Designing a minibinder against Enhancer of rudimentary homolog

The target is Enhancer of rudimentary homolog, from Oomycota: MAEFRQAKHTIILVQYTRDPNSRTYLDFESVNGGMDGVVKMYEAKLKQLNPSMKNITYDIQDLYTYIDSLTDLSALVLDLETKTYLPCGKEWIKKKVFQVLKNQAG

The starting minibinder is: RLRRRLRRVIRRLRRLLARIKRRLGRRARVEAEITVEETPDGAIATLTIYLESRNGAKFSWEFIRTVPQ

Predicted structure:
């Protein structure tokens, strides 16, 4: 049931730093895919910073701090009824990422 | 040279736009423009993507690339 609701094309728009050249996008076939993508961005940053660490661990507040550190982060989620992308900000993303991580743990 | 570097950047932005239209264009109307602003230190090329909202207004997103002298 939840998998069908997650089939909304999702664009992640990101500016990693104050440098405008760091603006880019990623796209995913579902909301959950997009949120997993945001988590993977953070985990890749942790691996870059700690390349010898075999297991990456963090709490949810560390992920939220990472999200807040991005100069810009938005999700554009396809509304299947209108065929338009609805913009969602950092706070919406934090809530959705928490749901994704909670489901993965359990 | 600035003009050669700028042409290269614009070509890369056009390829990005083509990819975006391929990925999103089956799902929504995608409109775009590329603009160039000359600056004392070079140029700024901007690809702006417009996506239509549910009431016809456009949401926009920009990819900005600076080109040094």
């Amino acid at each position: 049931m939840a998998e069908f609701r997650q089939a909304k094309h999702t664009i992640i728009l990101v500016q990693y730093t104050r440098d405008p050249n760091s603006r880019t996008y990623l796209d995913f076939e579902s909301v959950n895919g997009g949120m997993d993508g945001v988590v993977k961005m953070y985990e890749a940053k942790l691996k870059q910073l700690n390349p010898s660490m075999k297991n990456i661990t963090y709490d949810i507040q560390d992920l939220y701090t990472y999200i807040d550190s991005l100069t810009d982060l938005s999700a554009l989620v396809l509304d299947l009824e209108t065929k338009t992308y609805l913009p969602c900000g950092k706070e919406w993303i934090k809530k959705k990422v928490f749901q994704v991580l909670k489901n993965q743990a359990g | 040279r600035l003009r050669r570097r700028l042409r290269r950047v614009i070509r890369r932005l056009r390829r990005l736009l083509a990819r975006i239209k391929r990925r999103l264009g089956r799902r929504a109307r995608v409109e775009a423009e590329i603009t160039v602003e000359e600056t004392p230190d070079g140029a700024i090329a901007t690809l702006t993507i417009y996506l239509e909202s549910r009431n016809g207004a456009k949401f926009s997103w920009e990819f900005i690339r600076t080109v040094p002298q």

The site lies mostly on the target's strands. It offers nonpolar and aromatic side chains (Ile11, Leu13, Tyr25, Leu76, Leu78, Tyr85) alongside polar and charged ones (Arg23, Thr24, Asp27, Thr84), with His9 and Glu29 in loops and Pro20 and Asn21 in a helical segment. Every structure and outcome here is computed rather than measured. Each variant is made from, and compared with, the current lead, meaning the best design so far.

1. Given valine in place of Phe63, on its third strand, the binder is predicted to bind less readily. Neither this variant nor the starting design can be placed reliably on the target, so contacts cannot explain the difference. Phe63 stays.

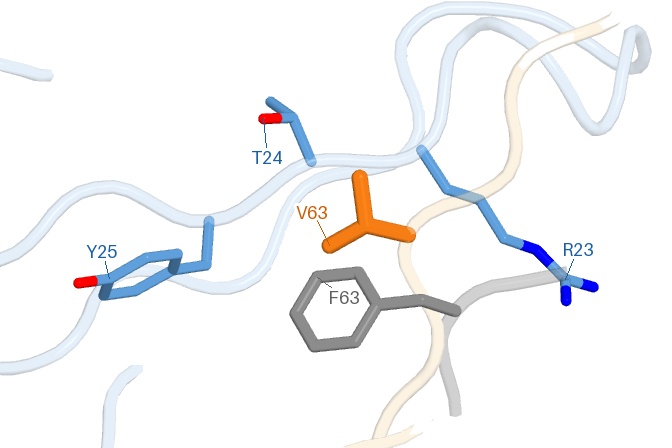
Valine in place of binder Phe63, near target Arg23, Thr24 and Tyr25, with the old side chain gray, the new one orange and target residues blue. These views use one predicted model apiece and draw its polar contacts as dashes; the discussion ignores those that don't recur across predictions.

2. Predicted binding, given glutamine in place of Ser53 on the second strand, rises sharply. The binder now takes a defined position, with Gln53 resting against target Thr84 and Tyr85 and hydrogen bonding to the latter's backbone. The longer side chain probably reaches a backbone group that serine cannot. This variant becomes the current lead.

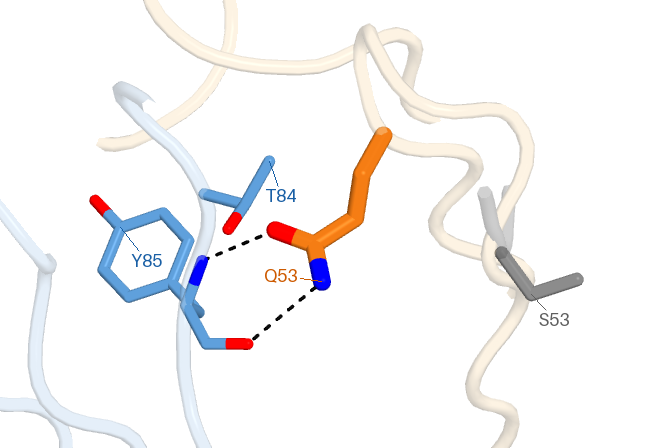
Glutamine in place of Ser53, near target Thr84 and Tyr85, with the old binder overlaid on the new pose.

3. Methionine in place of Leu24 and valine in place of Tyr50: modelled binding is up against the current lead. On the binder's helix, Leu24 touches target His9 and Ile11, whereas Met24 touches Ile11 and Tyr85. Binder Leu16 gains target Tyr25, binder Arg23 gains His9, and binder Arg27 moves from His9 to Leu78. Position 50, on the second strand, has no consistent contact either way. Flexible methionine may suit this nonpolar patch, but the two effects are not separated. Both replacements are carried forward.

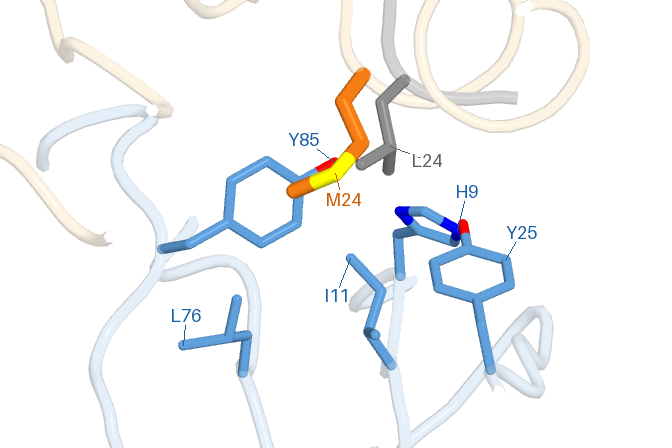
Methionine in place of Leu24, near target His9, Ile11 and Tyr85.

4. Putting tyrosine in place of Phe63 seems to hurt predicted binding badly. The phenylalanine lies against target Arg23, Thr24 and Tyr25, and with tyrosine the binder has no dependable placement. Only a hydroxyl is added, so perhaps this spot lacks the room or a hydrogen-bond partner for it. The current lead stands.

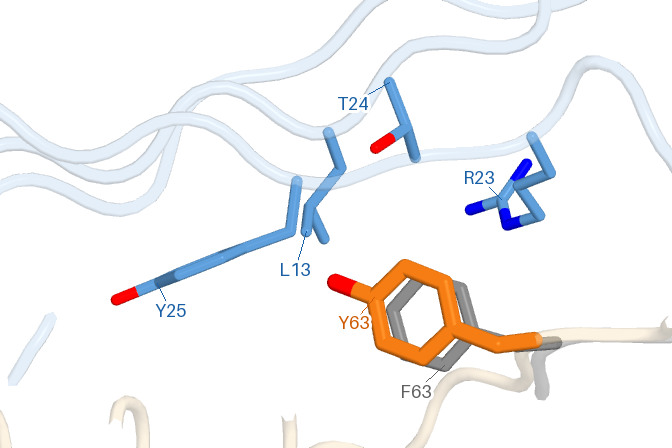
Tyrosine in place of Phe63, near target Leu13, Arg23, Thr24 and Tyr25.

5. With leucine in place of Met24 and serine in place of Gln53, the modelled complex seems much more loosely bound. Leu24 keeps target Ile11 and Ser53 keeps Thr84, but both lose Tyr85, including the hydrogen bond to its backbone. Binder Arg19 also loses its salt bridge to target Asp27. New contacts, including binder Ala28 with target Tyr85 and a salt bridge from binder Arg27 to target Glu29, apparently do not compensate. Neither replacement is kept.

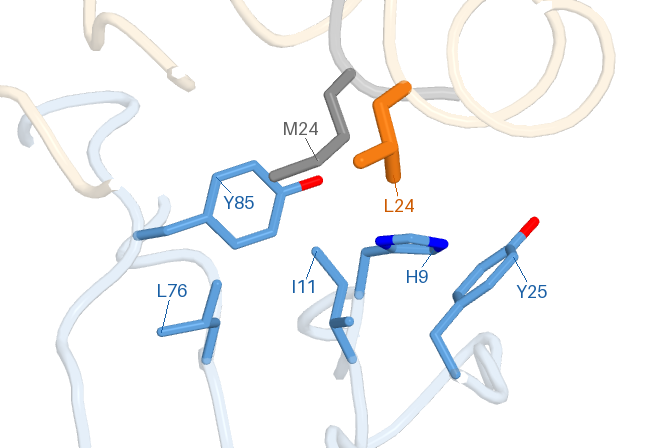
Leucine in place of Met24, near target His9, Ile11 and Tyr85.

6. In the variant with proline in place of Arg23 and tryptophan in place of Met24, predicted binding is greatly diminished. In the current lead, binder Arg23 touches target His9 and forms salt bridges with Asp27 and Glu29, while Met24 covers target Ile11 and Tyr85. The variant finds no clear position. Proline may disrupt the helix and tryptophan may be too bulky; either could be responsible, and both are dropped.

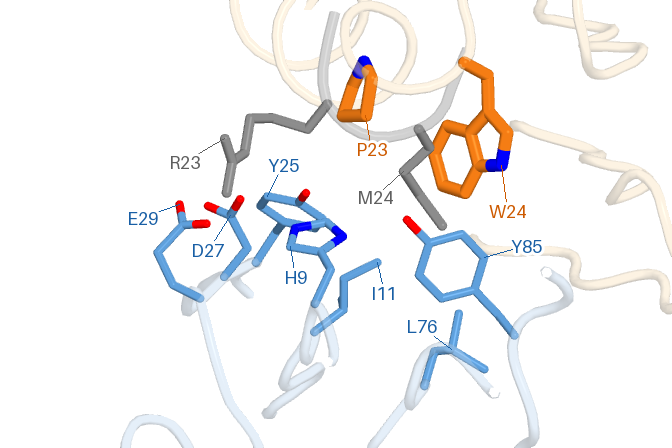
Proline in place of Arg23 and tryptophan in place of Met24, overlaid on the earlier pose, near target Ile11, Asp27, Glu29 and Tyr85.

7. Carrying isoleucine in place of Leu16 and tyrosine in place of Trp61, the binder is expected to bind more readily. Helix position 16 touches target Tyr25 as before. On the third strand, Tyr61 keeps target Leu13 but trades Leu76 for contact and a hydrogen bond with target Arg23. Binder Phe59 gains target Leu13, while binder Ile20 loses Tyr25. A ring with a polar tip plausibly suits this mixed surface, although isoleucine may contribute too. Both replacements enter the current lead.

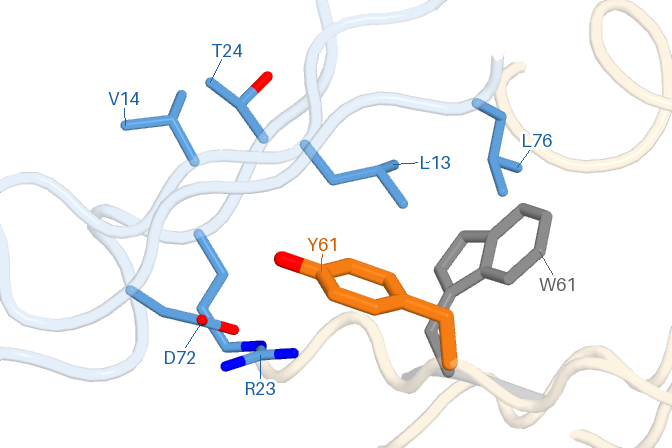
Tyrosine in place of Trp61, near target Leu13, Arg23 and Leu76.

8. Computed binding, given asparagine in place of Gln53 and phenylalanine in place of Glu62, drops steeply. In the current lead, Gln53 bonds to the backbone of target Tyr85, and third-strand Glu62 makes a backbone hydrogen bond with target Arg23. The variant's placement is uncertain. Asparagine, one carbon shorter than glutamine, may fall short of its partner, though the new ring could also interfere. Neither is kept.

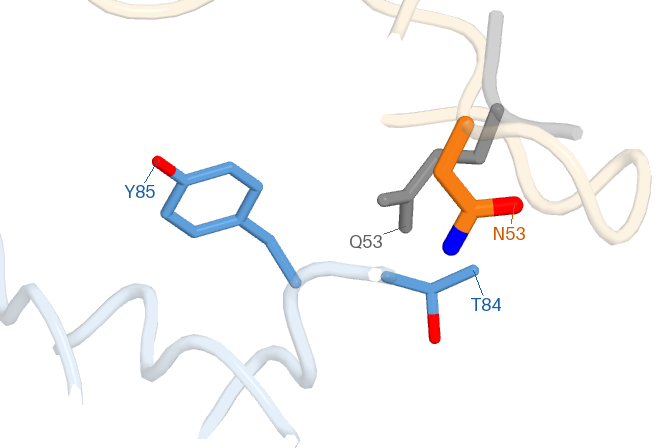
Asparagine in place of Gln53, overlaid on the earlier pose, near target Thr84 and Tyr85.

9. Leucine in place of Arg65 on the binder: predicted binding is far down against the current lead. Arg65, on the third strand, hydrogen bonds to the backbone of target Arg23, and without it no reliable complex emerges. A likely reason is that leucine's shorter, nonpolar side chain cannot donate such a bond. Arg65 stays.

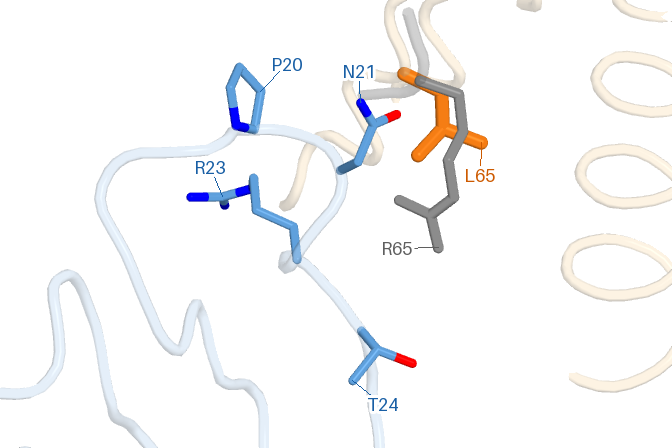
Leucine in place of Arg65, overlaid on the earlier pose, near target Pro20, Asn21, Arg23 and Thr24.

10. Putting valine in place of Met24 seems to hurt modelled binding. Methionine spans target Ile11 and Tyr85, while valine touches only Tyr85. The short, branched side chain probably lacks the reach for both, and it is also generally less favorable in a helix. Met24 stays.

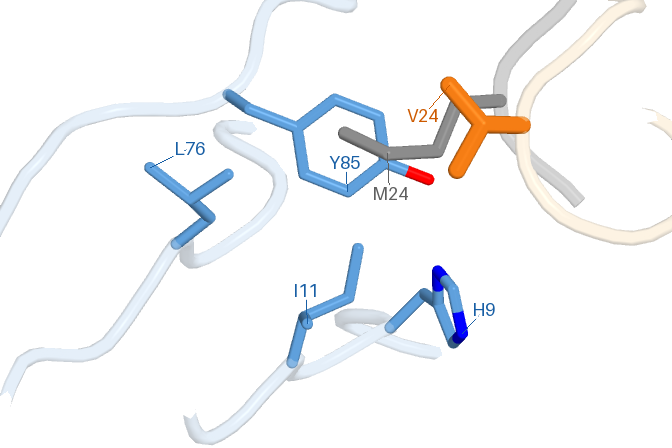
Valine in place of Met24, near target His9, Ile11, Leu76 and Tyr85.

11. With glycine in place of Arg19 and valine in place of Ile64, the predicted complex seems far more loosely bound. On the helix, Gly19 loses the salt bridge to target Asp27 and only grazes Tyr25. On the third strand, Val64 keeps target Pro20 but loses target Arg23. Binder Tyr61 also leaves that arginine for target Leu76, and binder Phe59 loses Leu13. This variant alone cannot apportion the damage, and both replacements are discarded.

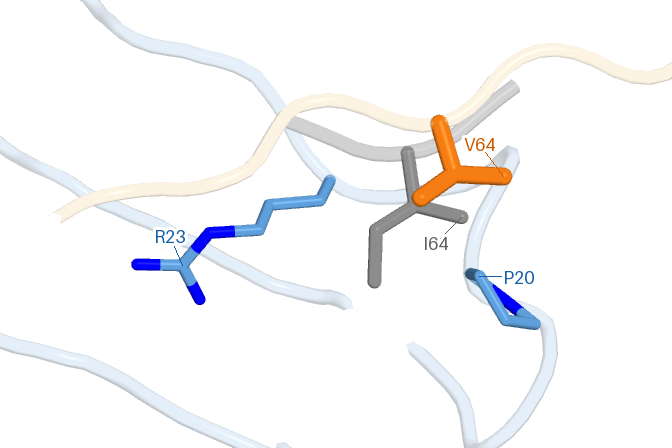
Valine in place of Ile64, near target Pro20 and Arg23.

12. In the variant with glutamate in place of both Tyr61 and Phe63, expected binding is severely diminished. The two rings together cover target Leu13, Arg23, Thr24 and Tyr25, and the glutamates yield no convincing arrangement. Carboxylates presumably cannot stand in for this aromatic packing, even beside a positively charged arginine. Both rings stay.

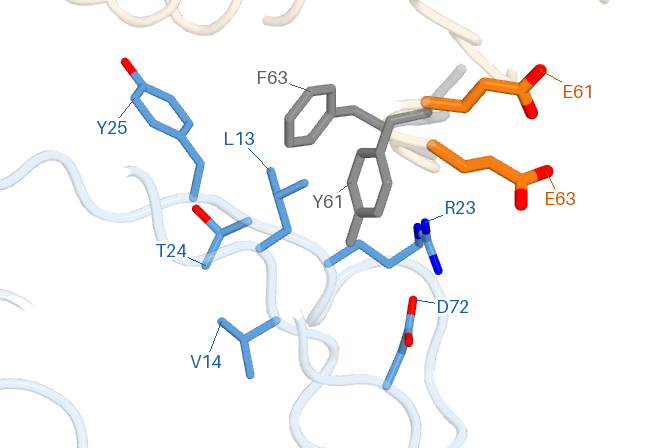
Glutamate in place of Tyr61 and Phe63, overlaid on the earlier pose, near target Leu13, Arg23, Thr24 and Tyr25.

13. Given glutamate in place of Ser60, the binder is predicted to bind much less readily. Neither side chain at this third-strand position consistently meets the target, so direct contacts do not explain the result. The effect may be indirect: binder Tyr61 exchanges target Arg23 for Leu76, losing its hydrogen bond, and binder Phe59 loses Leu13, although binder Ile20 regains Tyr25. Ser60 stays.

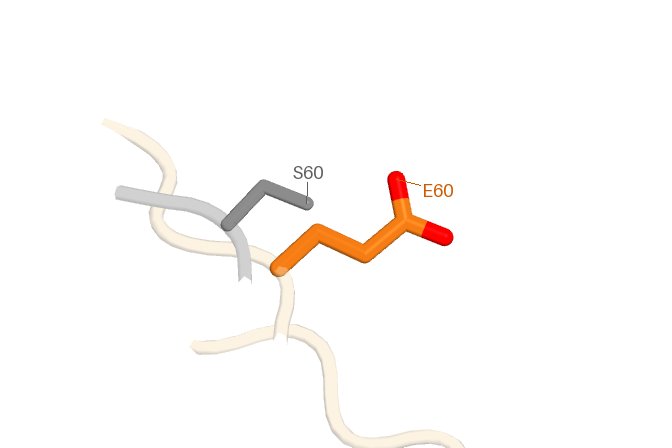
Glutamate in place of Ser60, with no target residue near enough to be drawn.

14. Modelled binding, given phenylalanine in place of Met24 and glutamate in place of Arg27, drops sharply. Both helix positions keep their partners, and Phe24 adds target Leu76 while Glu27 adds target Lys83. The contacts thus offer no clear explanation, and they show that touching more residues need not help. Neither replacement is kept.

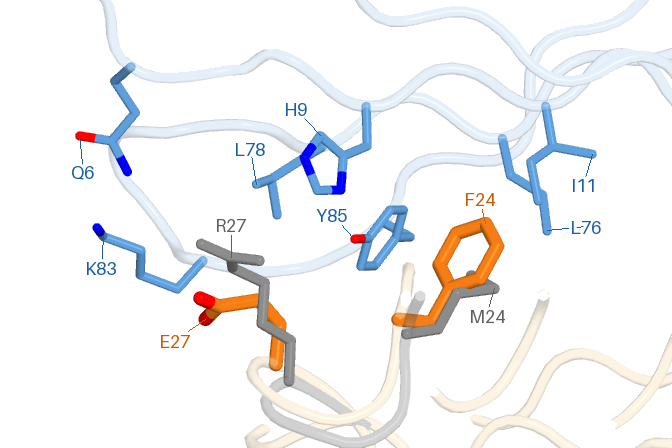
Phenylalanine in place of Met24 and glutamate in place of Arg27, near target Ile11, Leu76, Leu78, Lys83 and Tyr85.

15. Valine in place of Ile64, this time alone: computed binding is far down against the current lead. As in variant 11, Val64 keeps only target Pro20, binder Tyr61 loses its hold on target Arg23, and binder Phe59 loses Leu13. Isoleucine's extra carbon may steady the target arginine where Tyr61 can bond to it. This replacement suffices for a large loss, so the cost of glycine at position 19 remains unknown. Ile64 stays.

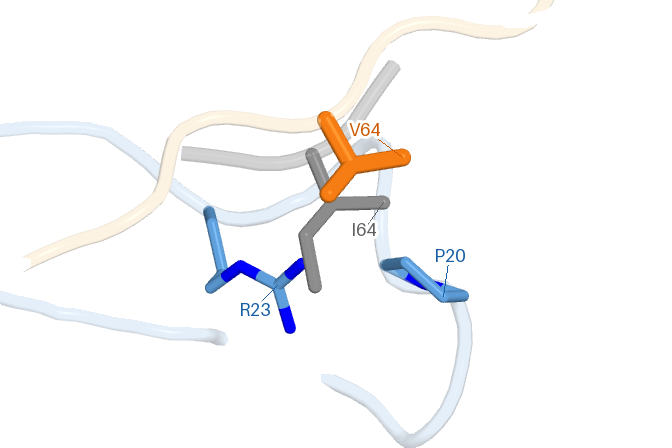
Valine in place of Ile64, beside target Pro20 and Arg23.

16. Putting serine in place of Gln53 seems to hurt predicted binding greatly. Serine merely brushes target Thr84 and loses Tyr85 along with the backbone hydrogen bond. New contacts of binder Leu51 and Arg54, with target Leu76 and Thr82 respectively, do not appear to make up for it. Together with variants 2, 5 and 8, this suggests that glutamine's reach matters. Gln53 stays.

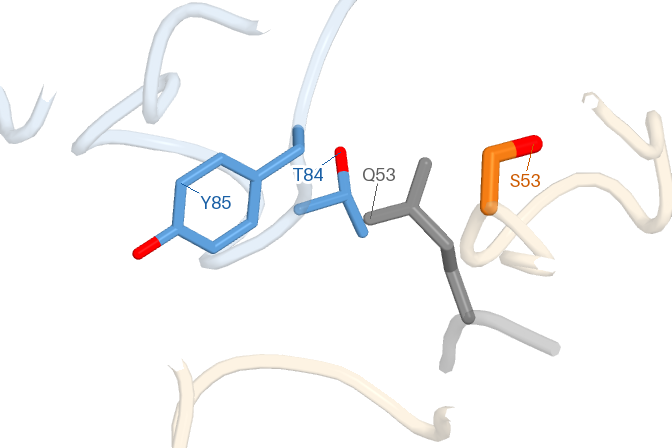
Serine in place of Gln53, near target Thr84 and Tyr85.

17. With valine in place of binder Arg23, the computed complex seems much more loosely bound. Valine still touches target His9 but loses the hydrogen bond to it and the salt bridges to Asp27 and Glu29. This acidic patch appears to call for a long, positively charged side chain, consistent with variant 6. The arginine stays.

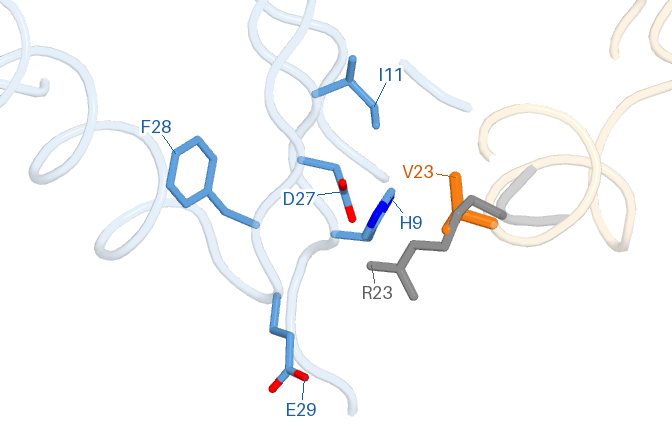
Valine in place of binder Arg23, near target His9, Asp27 and Glu29.

18. In the variant with phenylalanine in place of Ile20, predicted binding is enhanced. Ile20, on the helix, makes no lasting target contact in the current lead, whereas Phe20 lies against target Ile11 and Tyr25. The larger ring probably fills a gap between the helix and this nonpolar surface. The replacement is kept.

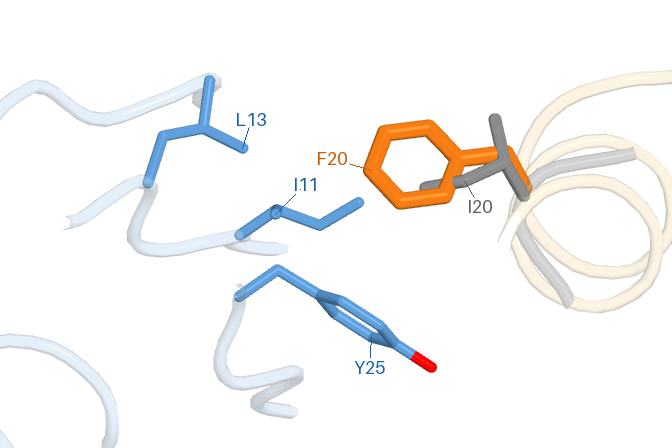
Phenylalanine in place of Ile20, near target Ile11, Leu13 and Tyr25.

Variant 18 is the best design overall, with a confidently modelled interface and far better predicted binding than the start. It carries Ile16, Phe20, Met24, Val50, Gln53 and Tyr61: RLRRRLRRVIRRLRRILARFKRRMGRRARVEAEITVEETPDGAIATLTIVLEQRNGAKFSYEFIRTVPQ

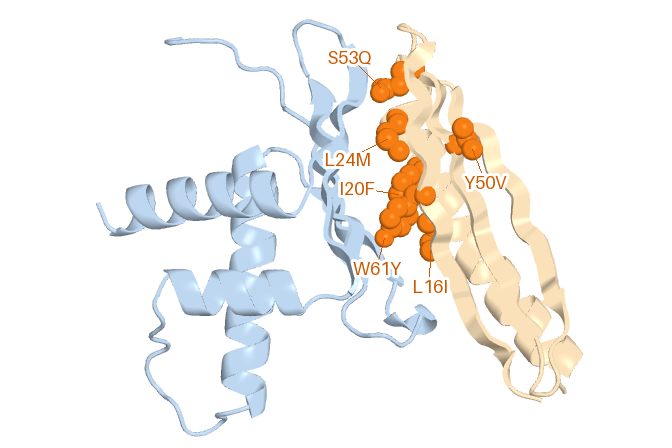
The whole final complex, with the target pale blue, the binder pale orange and the side chains that differ from the start as orange spheres.

Along the binder's helix, the predictions favor nonpolar side chains flanked by arginines. Ile16, aromatic Phe20 and flexible Met24 together cover target Ile11, Tyr25 and Tyr85. Binder Arg19 and Arg23 meet the acidic patch of target Asp27 and Glu29, with the clearest evidence for position 23, and binder Arg27 rests on target Leu78 and Tyr85.

On the binder's strands, they favor glutamine at 53, long enough to bond to the backbone of target Tyr85. They also favor rings at 59, 61 and 63 over target Leu13 and Arg23 to Tyr25, with tyrosine at 61 but phenylalanine at 63. Target Arg23 is a focal point, engaged by binder Tyr61, Glu62, Ile64 and Arg65, while binder Thr66 extends the hydrogen bonding to target Asn21.

The predictions disfavor shorter side chains at binder positions 23, 24, 53, 64 and 65, valine or tyrosine at 63, and glutamate at 60, even though that position has no regular contact with the target. Proline in the helix, large rings at 24 and glutamate at 27, 61 or 63 also look best avoided, with less certainty because each appears only alongside another replacement.